Editing an antibody against a GST N-terminal domain-containing protein

The target was a GST N-terminal domain-containing protein from Myxococcota, or possibly one domain of it.

Target sequence: MIIYGASWCGPCHQAAAYLKQRGVPFIEKDIEQDGGAAREMQAKLATAGMRGGSIPVLDVRGKVLVGFDERAVDRALGQAL

Starting antibody Fv, with the heavy (H:) and light (L:) chains each numbered sequentially: VH: EVKLDETGGGLVQPGRPMKLSCVASGFDFEEKRMNWVRQSPEKGLEWVAQILPEMLGYETYYSDSVKGRFTISRDDSKSSVYLQMNNLRAEDMGIYYCTSVVSYKTYWGQGTLVTVSA VL: DVVMTQTPLSLPVSLGDQASISCRSSQSLLTGSYGTLLHWYLQKPGQSPKLLIYKVSERASGVPDRFSGSGSGTDFTLKISRVEAEDLGVYFCSQESFMPPTFGGGTKLEIK

In silico complex, binder last:
């Protein structure tokens, strides 16, 4: 589980809090301060056929989600299972 | 190295428009979010507007005091950010700075003075 | 919005004194893995704010080691170990961990 975000991004913090509450291990990558993280995020969006344009971007076991939506996260976790 | 240079301030009558410009150098401007911050004796330092880079959709944000009157924009080919200020009020008076965060550090220009007087 | 409260508003000192300025935020500035974007600036008359300390405790380039920052969560301090004449002016704290960026009201460091 990877969260691509930034410190000032409220929904990025909400995603992290939700995953912590669920007990799901994750890594946060700062796309503003780490150019490698930004390129990694863009590559995953391109492979998924998505435009992006906002953060967070979540990688849920290979499934790429743009924005934080609890239902979308739960579906992605269920599909990976 | 990082330089931000604001221009376009001056004297303006209430209700009139003014456009500020900021030219940036010494960093990858197209990858950074840009801000306008103003300073007045009455309110101190006050964030005004922000524009995100292209990768984040050029999204814009405004303080409540300027929403609907001010528009932030950028031209990445000119390494420039702009603030279009419409319907200026006395409470908009102050020194306007453009700022950017580069490697966790906030950089400021020299500022441009906006005076609103009848 | 995160409210930044600075104390004192005015800090009269003699040259060579230690000075201490407090900045308190209305909510924790801890942001997990992203760090705490709490900064300190010095503004001299007729000049723009000059960055002194970023990320709570990191000195900006060219800033003397007599300046130090500390703190965590909601409570932050700037210390000057030996005040020099060039240190006089108005000090601001700011936070950029949450939108919108917000600023303290300032502390004027001045000679007694």
């Amino acid at each position: 589980m990877i969260i691509y975000g930034a410190s000032w991004c409220g929904p990025c913090h909400q995603a992290a809090a939700y995953l912590k509450q669920r007990g799901v291990p994750f890594i946060e990558k700062d796309i503003e301060q780490d150019g490698g993280a930004a390129r990694e995020m863009q590559a995953k969006l391109a492979t998924a056929g998505m435009r992006g344009g906002s953060i967070p971007v979540l990688d849920v076991r290979g499934k790429v989600l743009v924005g934080f939506d609890e239902r979308a996260v739960d579906r992605a976790l269920g599909q990976a299972l | 190295e990082v330089k931000l240079d604001e221009t376009g301030g001056g004297l303006v009558q209430p209700g009139r428009p003014m456009k500020l410009s900021c030219v940036a150098s010494g960093f990858d401007f197209e990858e950074k979010r840009m801000n306008w911050v103003r300073q007045s004796p009455e309110k101190g330092l006050e964030w005004v507007a922000q524009i995100l880079p292209e990768m984040l959709g050029y999204e814009t944000y405004y303080s409540d005091s300027v929403k609907g009157r001010f528009t932030i924009s950028r031209d990445d080919s000119k390494s420039s950010v702009y603030l279009q200020m419409n319907n200026l009020r006395a409470e908009d008076m102050g020194i306007y700075y453009c700022t950017s965060v580069v490697s966790y550090k906030t950089y400021w220009g020299q500022g441009t003075l906006v005076t609103v007087s009848a | 919005d995160v409210v930044m409260t600075q104390t004192p508003l005015s800090l009269p000192v003699s040259l060579g004194d230690q000075a201490s300025i407090s900045c308190r935020s209305s909510q924790s500035l801890l942001t997990g893995s992203y760090g705490t974007l709490l900064h300190w600036y010095l503004q001299k008359p007729g000049q723009s704010p000059k960055l002194l300390i970023y990320k709570v405790s990191e000195r900006a380039s060219g800033v003397p080691d007599r300046f130090s920052g500390s703190g965590s969560g909601t409570d932050f301090t700037l210390k000057i170990s030996r005040v020099e004449a060039e240190d006089l002016g108005v000090y601001f704290c700011s936070q950029e961990s949450f939108m919108p960026p917000t600023f303290g009201g300032g502390t004027k460091l001045e000679i007694k």

All structures and binding effects described here were predicted by computer, and none was measured in an experiment.

1. We began with L:S33T, made on the starting antibody as the template, meaning the best design so far. L:Ser33, in CDR-L1, lay against Glu28 in a strand of the target (residues without a prefix are always the target's). The edit was predicted to be neutral. Threonine kept the same contact, so its extra methyl group apparently found nothing useful to do. The template stayed as it was.

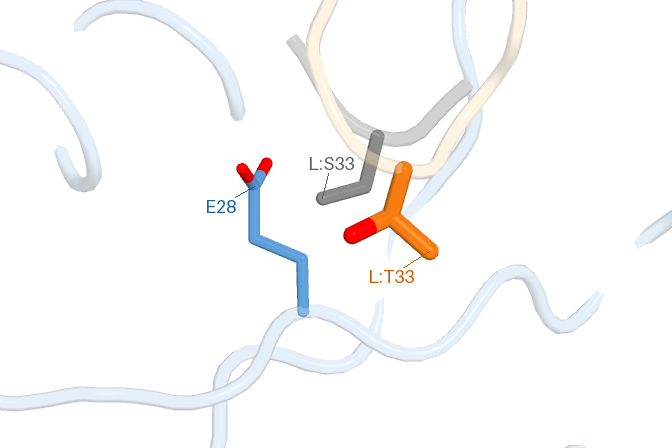
L:S33T beside Glu28, with the old side chain in gray, the new one in orange and the target's residues in blue. Dashes in these pictures mark polar contacts in a single prediction; the text follows the consensus of the predictions, so the two can differ.

2. H:S103T made the same substitution in CDR-H3, where H:Ser103 only grazed Gln33. This, too, was predicted to be neutral. H:Thr103 formed a hydrogen bond to Gln33, but through its backbone, which does not require a threonine side chain. We kept the serine.

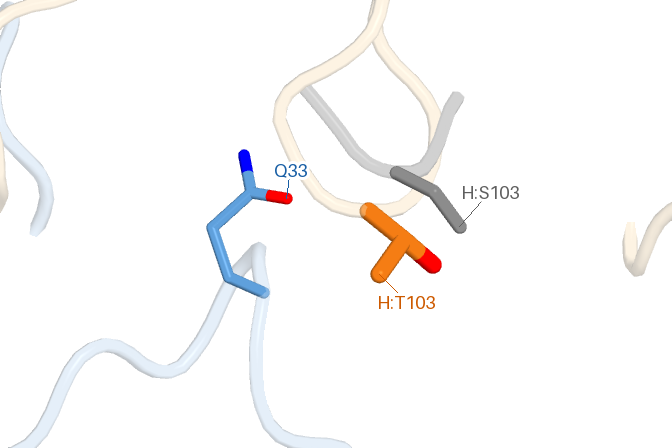
H:S103T next to the target's Gln33.

3. L:G32Y put an aromatic ring on CDR-L1, where L:Gly32 had only brushed Glu28. The prediction was beneficial, and this design became the template. L:Tyr32 lay against Ala16, Ala17 and Lys20, along a target helix. Small alanines and the hydrocarbon stem of a lysine offer a good bed for a ring, and covering that surface probably explains the gain. The heavy chain adjusted as well: H:Lys32 met Gln33, the backbone of H:Arg33 bonded to Glu32, and H:Val101 replaced H:Tyr104 in making a backbone hydrogen bond to Gln33. L:Tyr34 lost touch with Gly5.

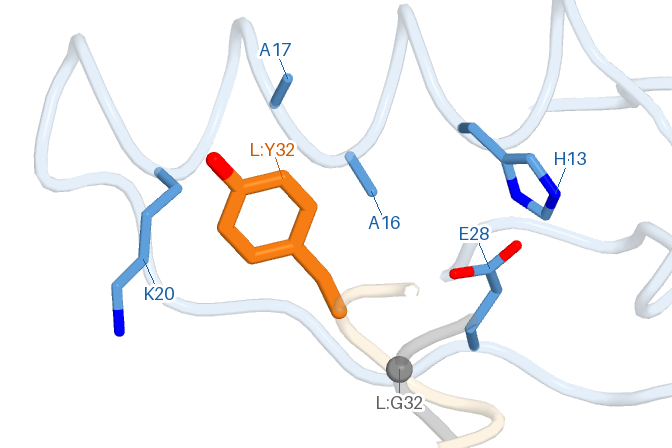
L:G32Y with His13, Ala16, Ala17, Lys20 and Glu28 of the target.

4. Next came H:K32R in CDR-H1, where H:Lys32 rested against Glu32 and Gln33. Although it preserved the charge, the edit was predicted to be deleterious. Arginine made a hydrogen bond to the backbone of Glu32 but gave up the lysine's packing. The backbone bonds from H:Arg33 and H:Val101 disappeared, as did the contact of L:Leu37 with Ser7. The broader guanidinium group may have unsettled the fit around this target loop, and we dropped the edit.

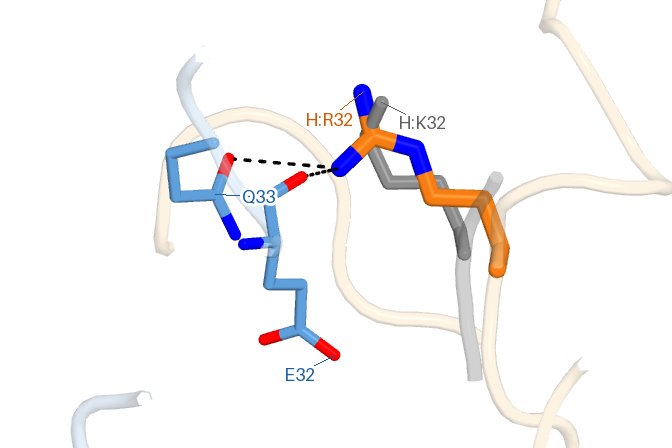
H:K32R beside the target's Glu32 and Gln33.

5. In CDR-H2, H:L56H replaced a leucine that nestled among Trp8, Ile31, Ser54 and Ile55. This design was predicted to be strongly deleterious and was set aside. Histidine still touched Trp8 and Ile55 and bonded to the backbone of Gly53, but it left Ile31 and Ser54. L:Tyr34 regained Gly5, while H:Lys32, H:Arg33 and H:Leu56's neighbor H:Met55 each lost an interaction. A flat, polar ring probably suited this largely hydrophobic patch poorly, and the new hydrogen bond did not make up for it.

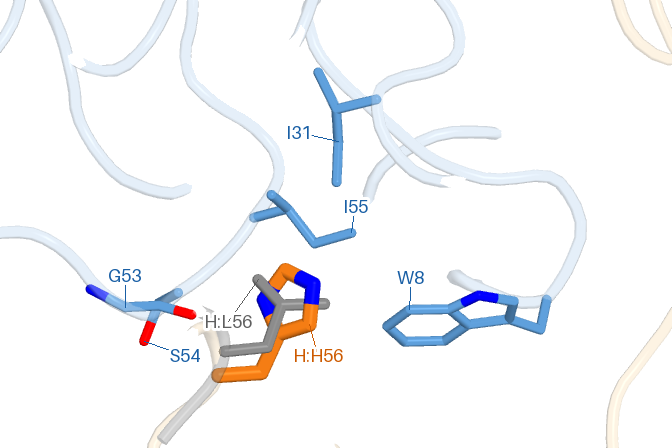
H:L56H among Trp8, Ile31, Gly53, Ser54 and Ile55 of the target.

6. H:V102L lengthened a CDR-H3 side chain that made only glancing contact with Gln33. The effect was predicted to be deleterious, so the valine stayed. Leucine came no closer to gripping Gln33, while H:Lys32 lost that residue, H:Arg33 lost its backbone bond to Glu32, and H:Met55 lost Met41. With the changes all occurring elsewhere, the valine may have mattered mainly for holding the loops in shape.

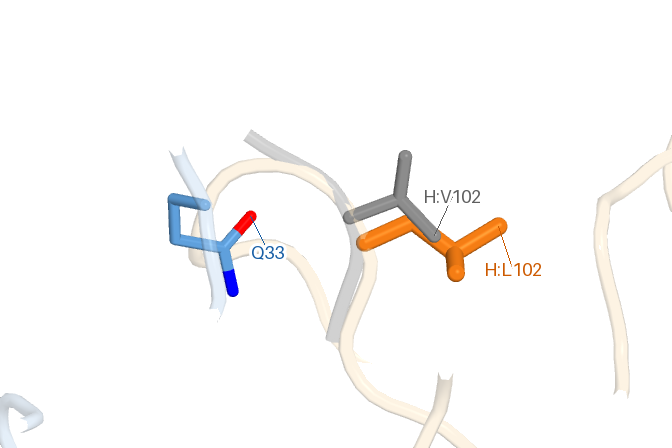
H:V102L near the target's Gln33.

7. H:Y104L removed a CDR-H3 ring that lay against Ser7, Asp30 and Gln33 and formed a hydrogen bond to Asp30. It was predicted to be deleterious and was not carried forward. Leucine hardly reached any of those residues, and H:Leu56 slipped away from Ser54. This polar stretch seemed to suit tyrosine, which combines a broad face with a hydroxyl group, whereas leucine is shorter and has no side-chain donor.

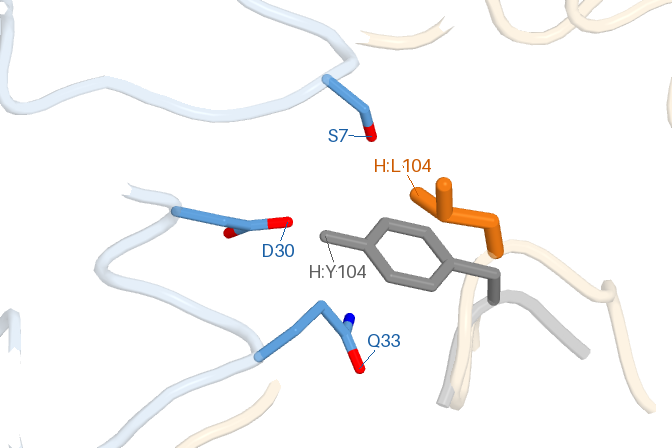
H:Y104L with the target's Ser7, Asp30 and Gln33.

8. In CDR-L3 we tried L:E96W, at a glutamate that just skimmed Ser7 and Trp8. Despite the change in size and charge, the design was predicted to be neutral. Tryptophan found no lasting contact with the target, while L:Leu37 lost Ser7 and L:Met99 lost Trp8. The contacts do not explain why those losses cost so little. The template was unchanged.

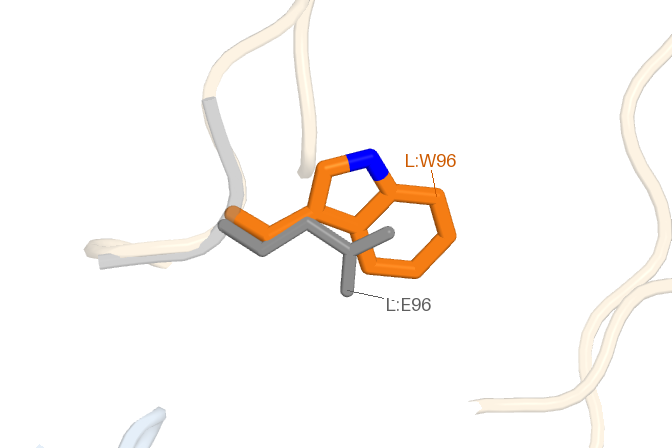
L:E96W, with no target residue close enough to be drawn.

9. L:M99S shortened another CDR-L3 residue, a methionine that leaned on Trp8. This edit was predicted to be beneficial and gave us a new template. Serine still touched Trp8 and added a hydrogen bond between their backbones. L:Tyr34 gave up hydrogen bonds to Glu28 and the Ala6 backbone, but the backbone of L:Ser33 bonded to Glu28 and L:Phe98 reached Gly10. A compact side chain probably let the loop settle closer to the target.

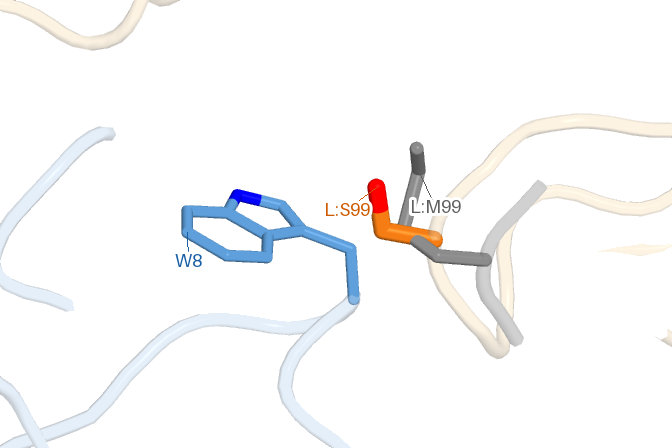
L:M99S beside the target's Trp8.

10. L:L37V trimmed the CDR-L1 leucine that sat against Ser7. A strongly deleterious effect was predicted, and we kept the leucine. Valine scarcely reached Ser7, and on the other chain H:Lys32 lost its packing against Glu32 and Gln33. The shorter side chain may have left a gap that altered how the whole antibody sat.

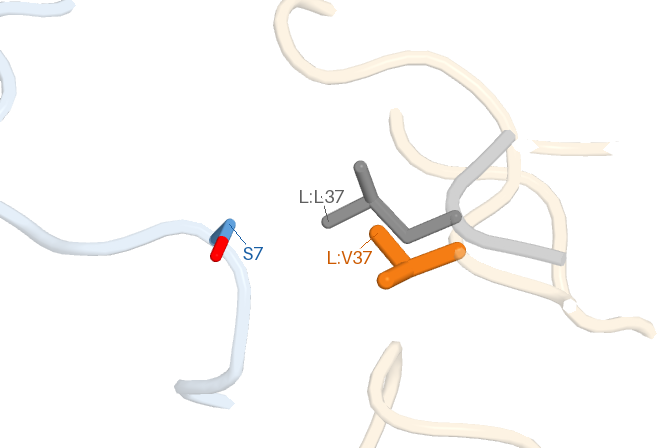
L:L37V near the target's Ser7.

11. L:L37S exchanged the same leucine, with its Ser7 contact, for a small polar residue. This was predicted to be deleterious, though less severely than valine, and was also dropped. Serine made no stable contact with the target, again suggesting that the position needed reach. Length alone cannot explain why valine fared worse; its branching next to the backbone may have been an added burden.

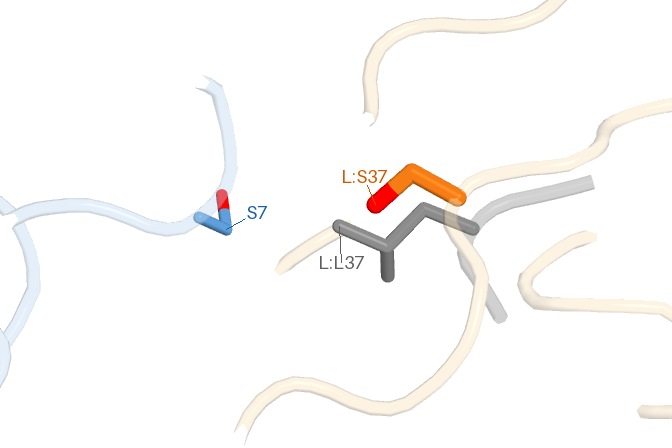
L:L37S near the target's Ser7.

12. The next design combined H:E31K + H:R33H + L:E96G. H:Glu31 grazed Glu32, L:Glu96 grazed Ser7 and Trp8, and H:Arg33 lay against Trp8 and held Glu32 through a salt bridge and a backbone hydrogen bond. Together the edits were predicted to be neutral, and none was kept. H:Lys31 and L:Gly96 stayed marginal, and H:Lys32 lost Gln33. H:His33 lacked the salt bridge but kept the backbone bond, and it packed against and hydrogen-bonded to both Trp8 and Glu32. Those interactions may have stood in for the charge pair, although opposing effects among the edits could also have cancelled.

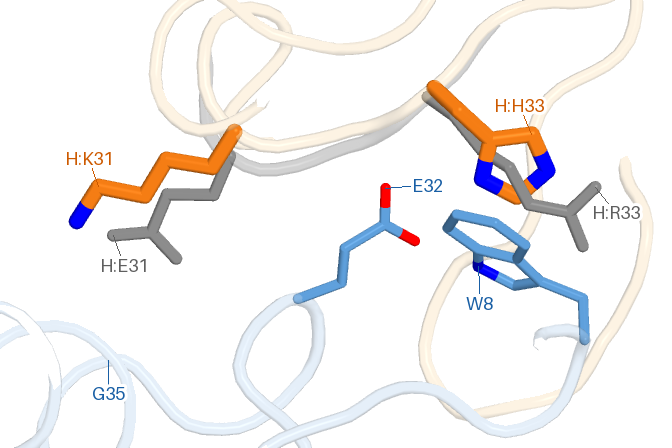
H:R33H and H:E31K with the target's Trp8, Glu32 and Gly35.

13. H:M55L + H:G57T + L:F98Y changed CDR-H2 and CDR-L3 together. H:Met55 lay along a target helix at Ala38, Met41 and Gln42, H:Gly57 only brushed Gly53, and L:Phe98 covered Gly10 and His13. The combination was predicted to be beneficial and became the template. H:Leu55 traded Ala38 for Ile31, H:Thr57 settled against Gly53, and L:Tyr98 kept the phenylalanine's partners. Fuller packing by CDR-H2 is a plausible reason, but no edit was tried alone, so the credit belongs to the set.

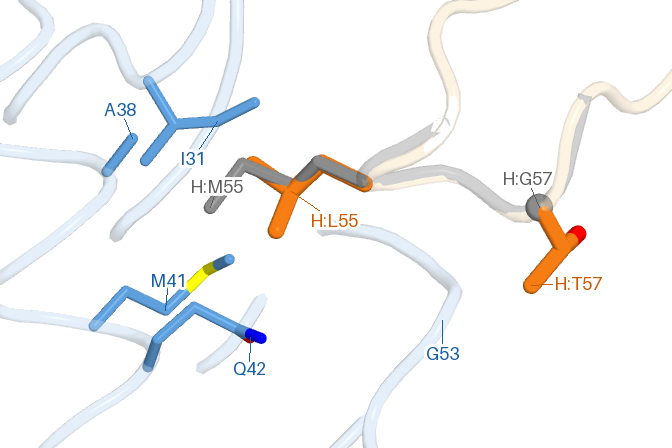
H:M55L and H:G57T with Ile31, Ala38, Met41, Gln42 and Gly53 of the target.

14. With L:L37Q we returned to the leucine resting on Ser7. This time the substitution was predicted to be neutral, and the template stood. Glutamine maintained the contact that valine and serine had let go. Since a polar side chain served as well as leucine, sufficient length seemed to matter more here than hydrophobicity.

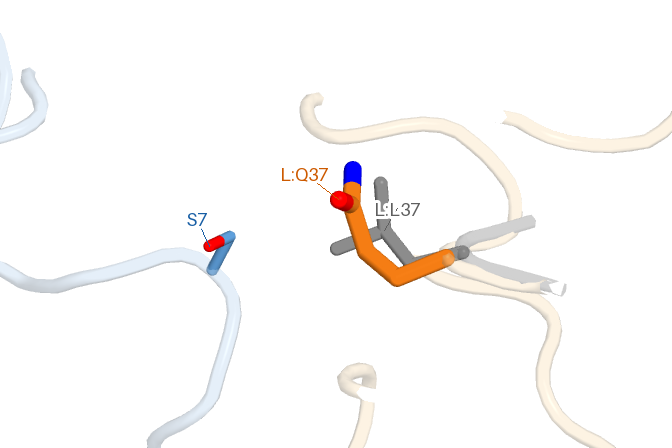
L:L37Q beside the target's Ser7.

15. H:L55I swapped in an isomer of the leucine that touched Ile31, Met41 and Gln42. The result was predicted to be neutral, so leucine remained. Isoleucine kept Met41 and Gln42 and took Ala38 in place of Ile31, matching the partners of the original methionine. The helix surface apparently accepted either branched shape.

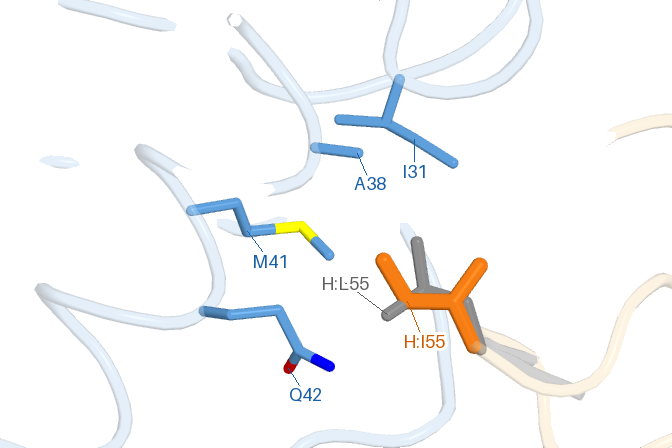
H:L55I with the target's Ile31, Ala38, Met41 and Gln42.

16. L:S99T added a methyl group to the serine that packed against Trp8 and shared a backbone hydrogen bond with it. The edit was predicted to be neutral and was not adopted. Threonine preserved both interactions, consistent with the idea that a compact residue allows the backbones to meet.

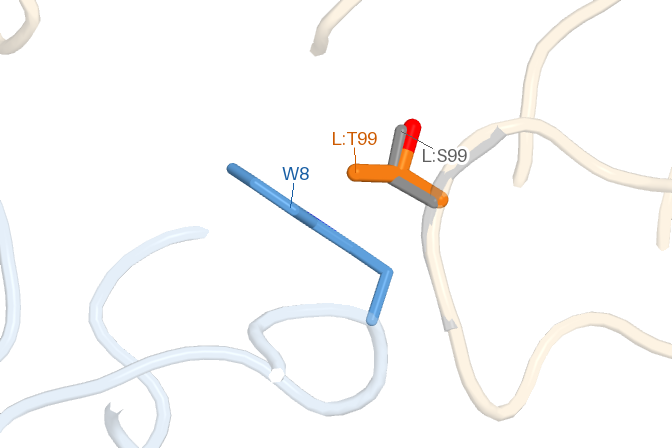
L:S99T beside the target's Trp8.

The best design overall was design 13, which carried H:M55L + H:G57T + L:G32Y + L:F98Y + L:M99S. It was predicted to bind far better than the starting antibody, and its interface was modelled with confidence.

Final sequences: VH: EVKLDETGGGLVQPGRPMKLSCVASGFDFEEKRMNWVRQSPEKGLEWVAQILPELLTYETYYSDSVKGRFTISRDDSKSSVYLQMNNLRAEDMGIYYCTSVVSYKTYWGQGTLVTVSA VL: DVVMTQTPLSLPVSLGDQASISCRSSQSLLTYSYGTLLHWYLQKPGQSPKLLIYKVSERASGVPDRFSGSGSGTDFTLKISRVEAEDLGVYFCSQESYSPPTFGGGTKLEIK

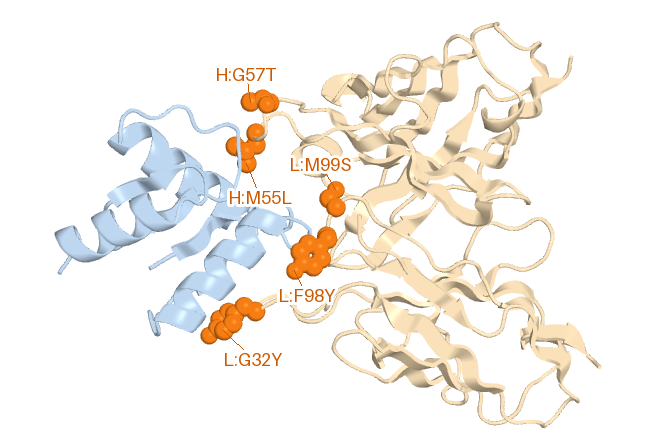
The whole final complex, with the target in pale blue, the antibody in pale orange and the side chains that differ from the start as orange spheres.

What, then, did this target want? The predictions favored surrounding Trp8, with H:Arg33, H:Leu52 and H:Leu56 packed against it and a compact serine or threonine at L:99 pairing with its backbone. They favored hydrophobic side chains in CDR-H2: leucine at H:56, and leucine or isoleucine at H:55 against Met41 and Gln42. Beside these, H:Thr57 covered Gly53, though it was tested only in combination. Along the helix from Gly10 to Lys20 they favored aromatic rings, with L:Tyr32 on Ala16 and Lys20, also reaching Phe26 in the final model, and L:Tyr34 and L:Tyr98 at His13.

On the polar stretch from Glu28 to Gln33, the predictions favored packing joined with hydrogen bonding. L:Ser33 engaged Glu28, H:Tyr104 engaged Asp30, H:Lys32 and H:Arg33 held Glu32, and the CDR-H3 backbone bonded to Gln33. Position L:37 called for a side chain long enough to reach Ser7, such as leucine or glutamine.

The predictions argued against histidine at H:56, short residues at L:37, leucine at H:102 or H:104, and arginine at H:32, while changes at the marginal L:96 brought no gain. In these models, a new hydrogen bond did not pay when it came at the expense of existing packing.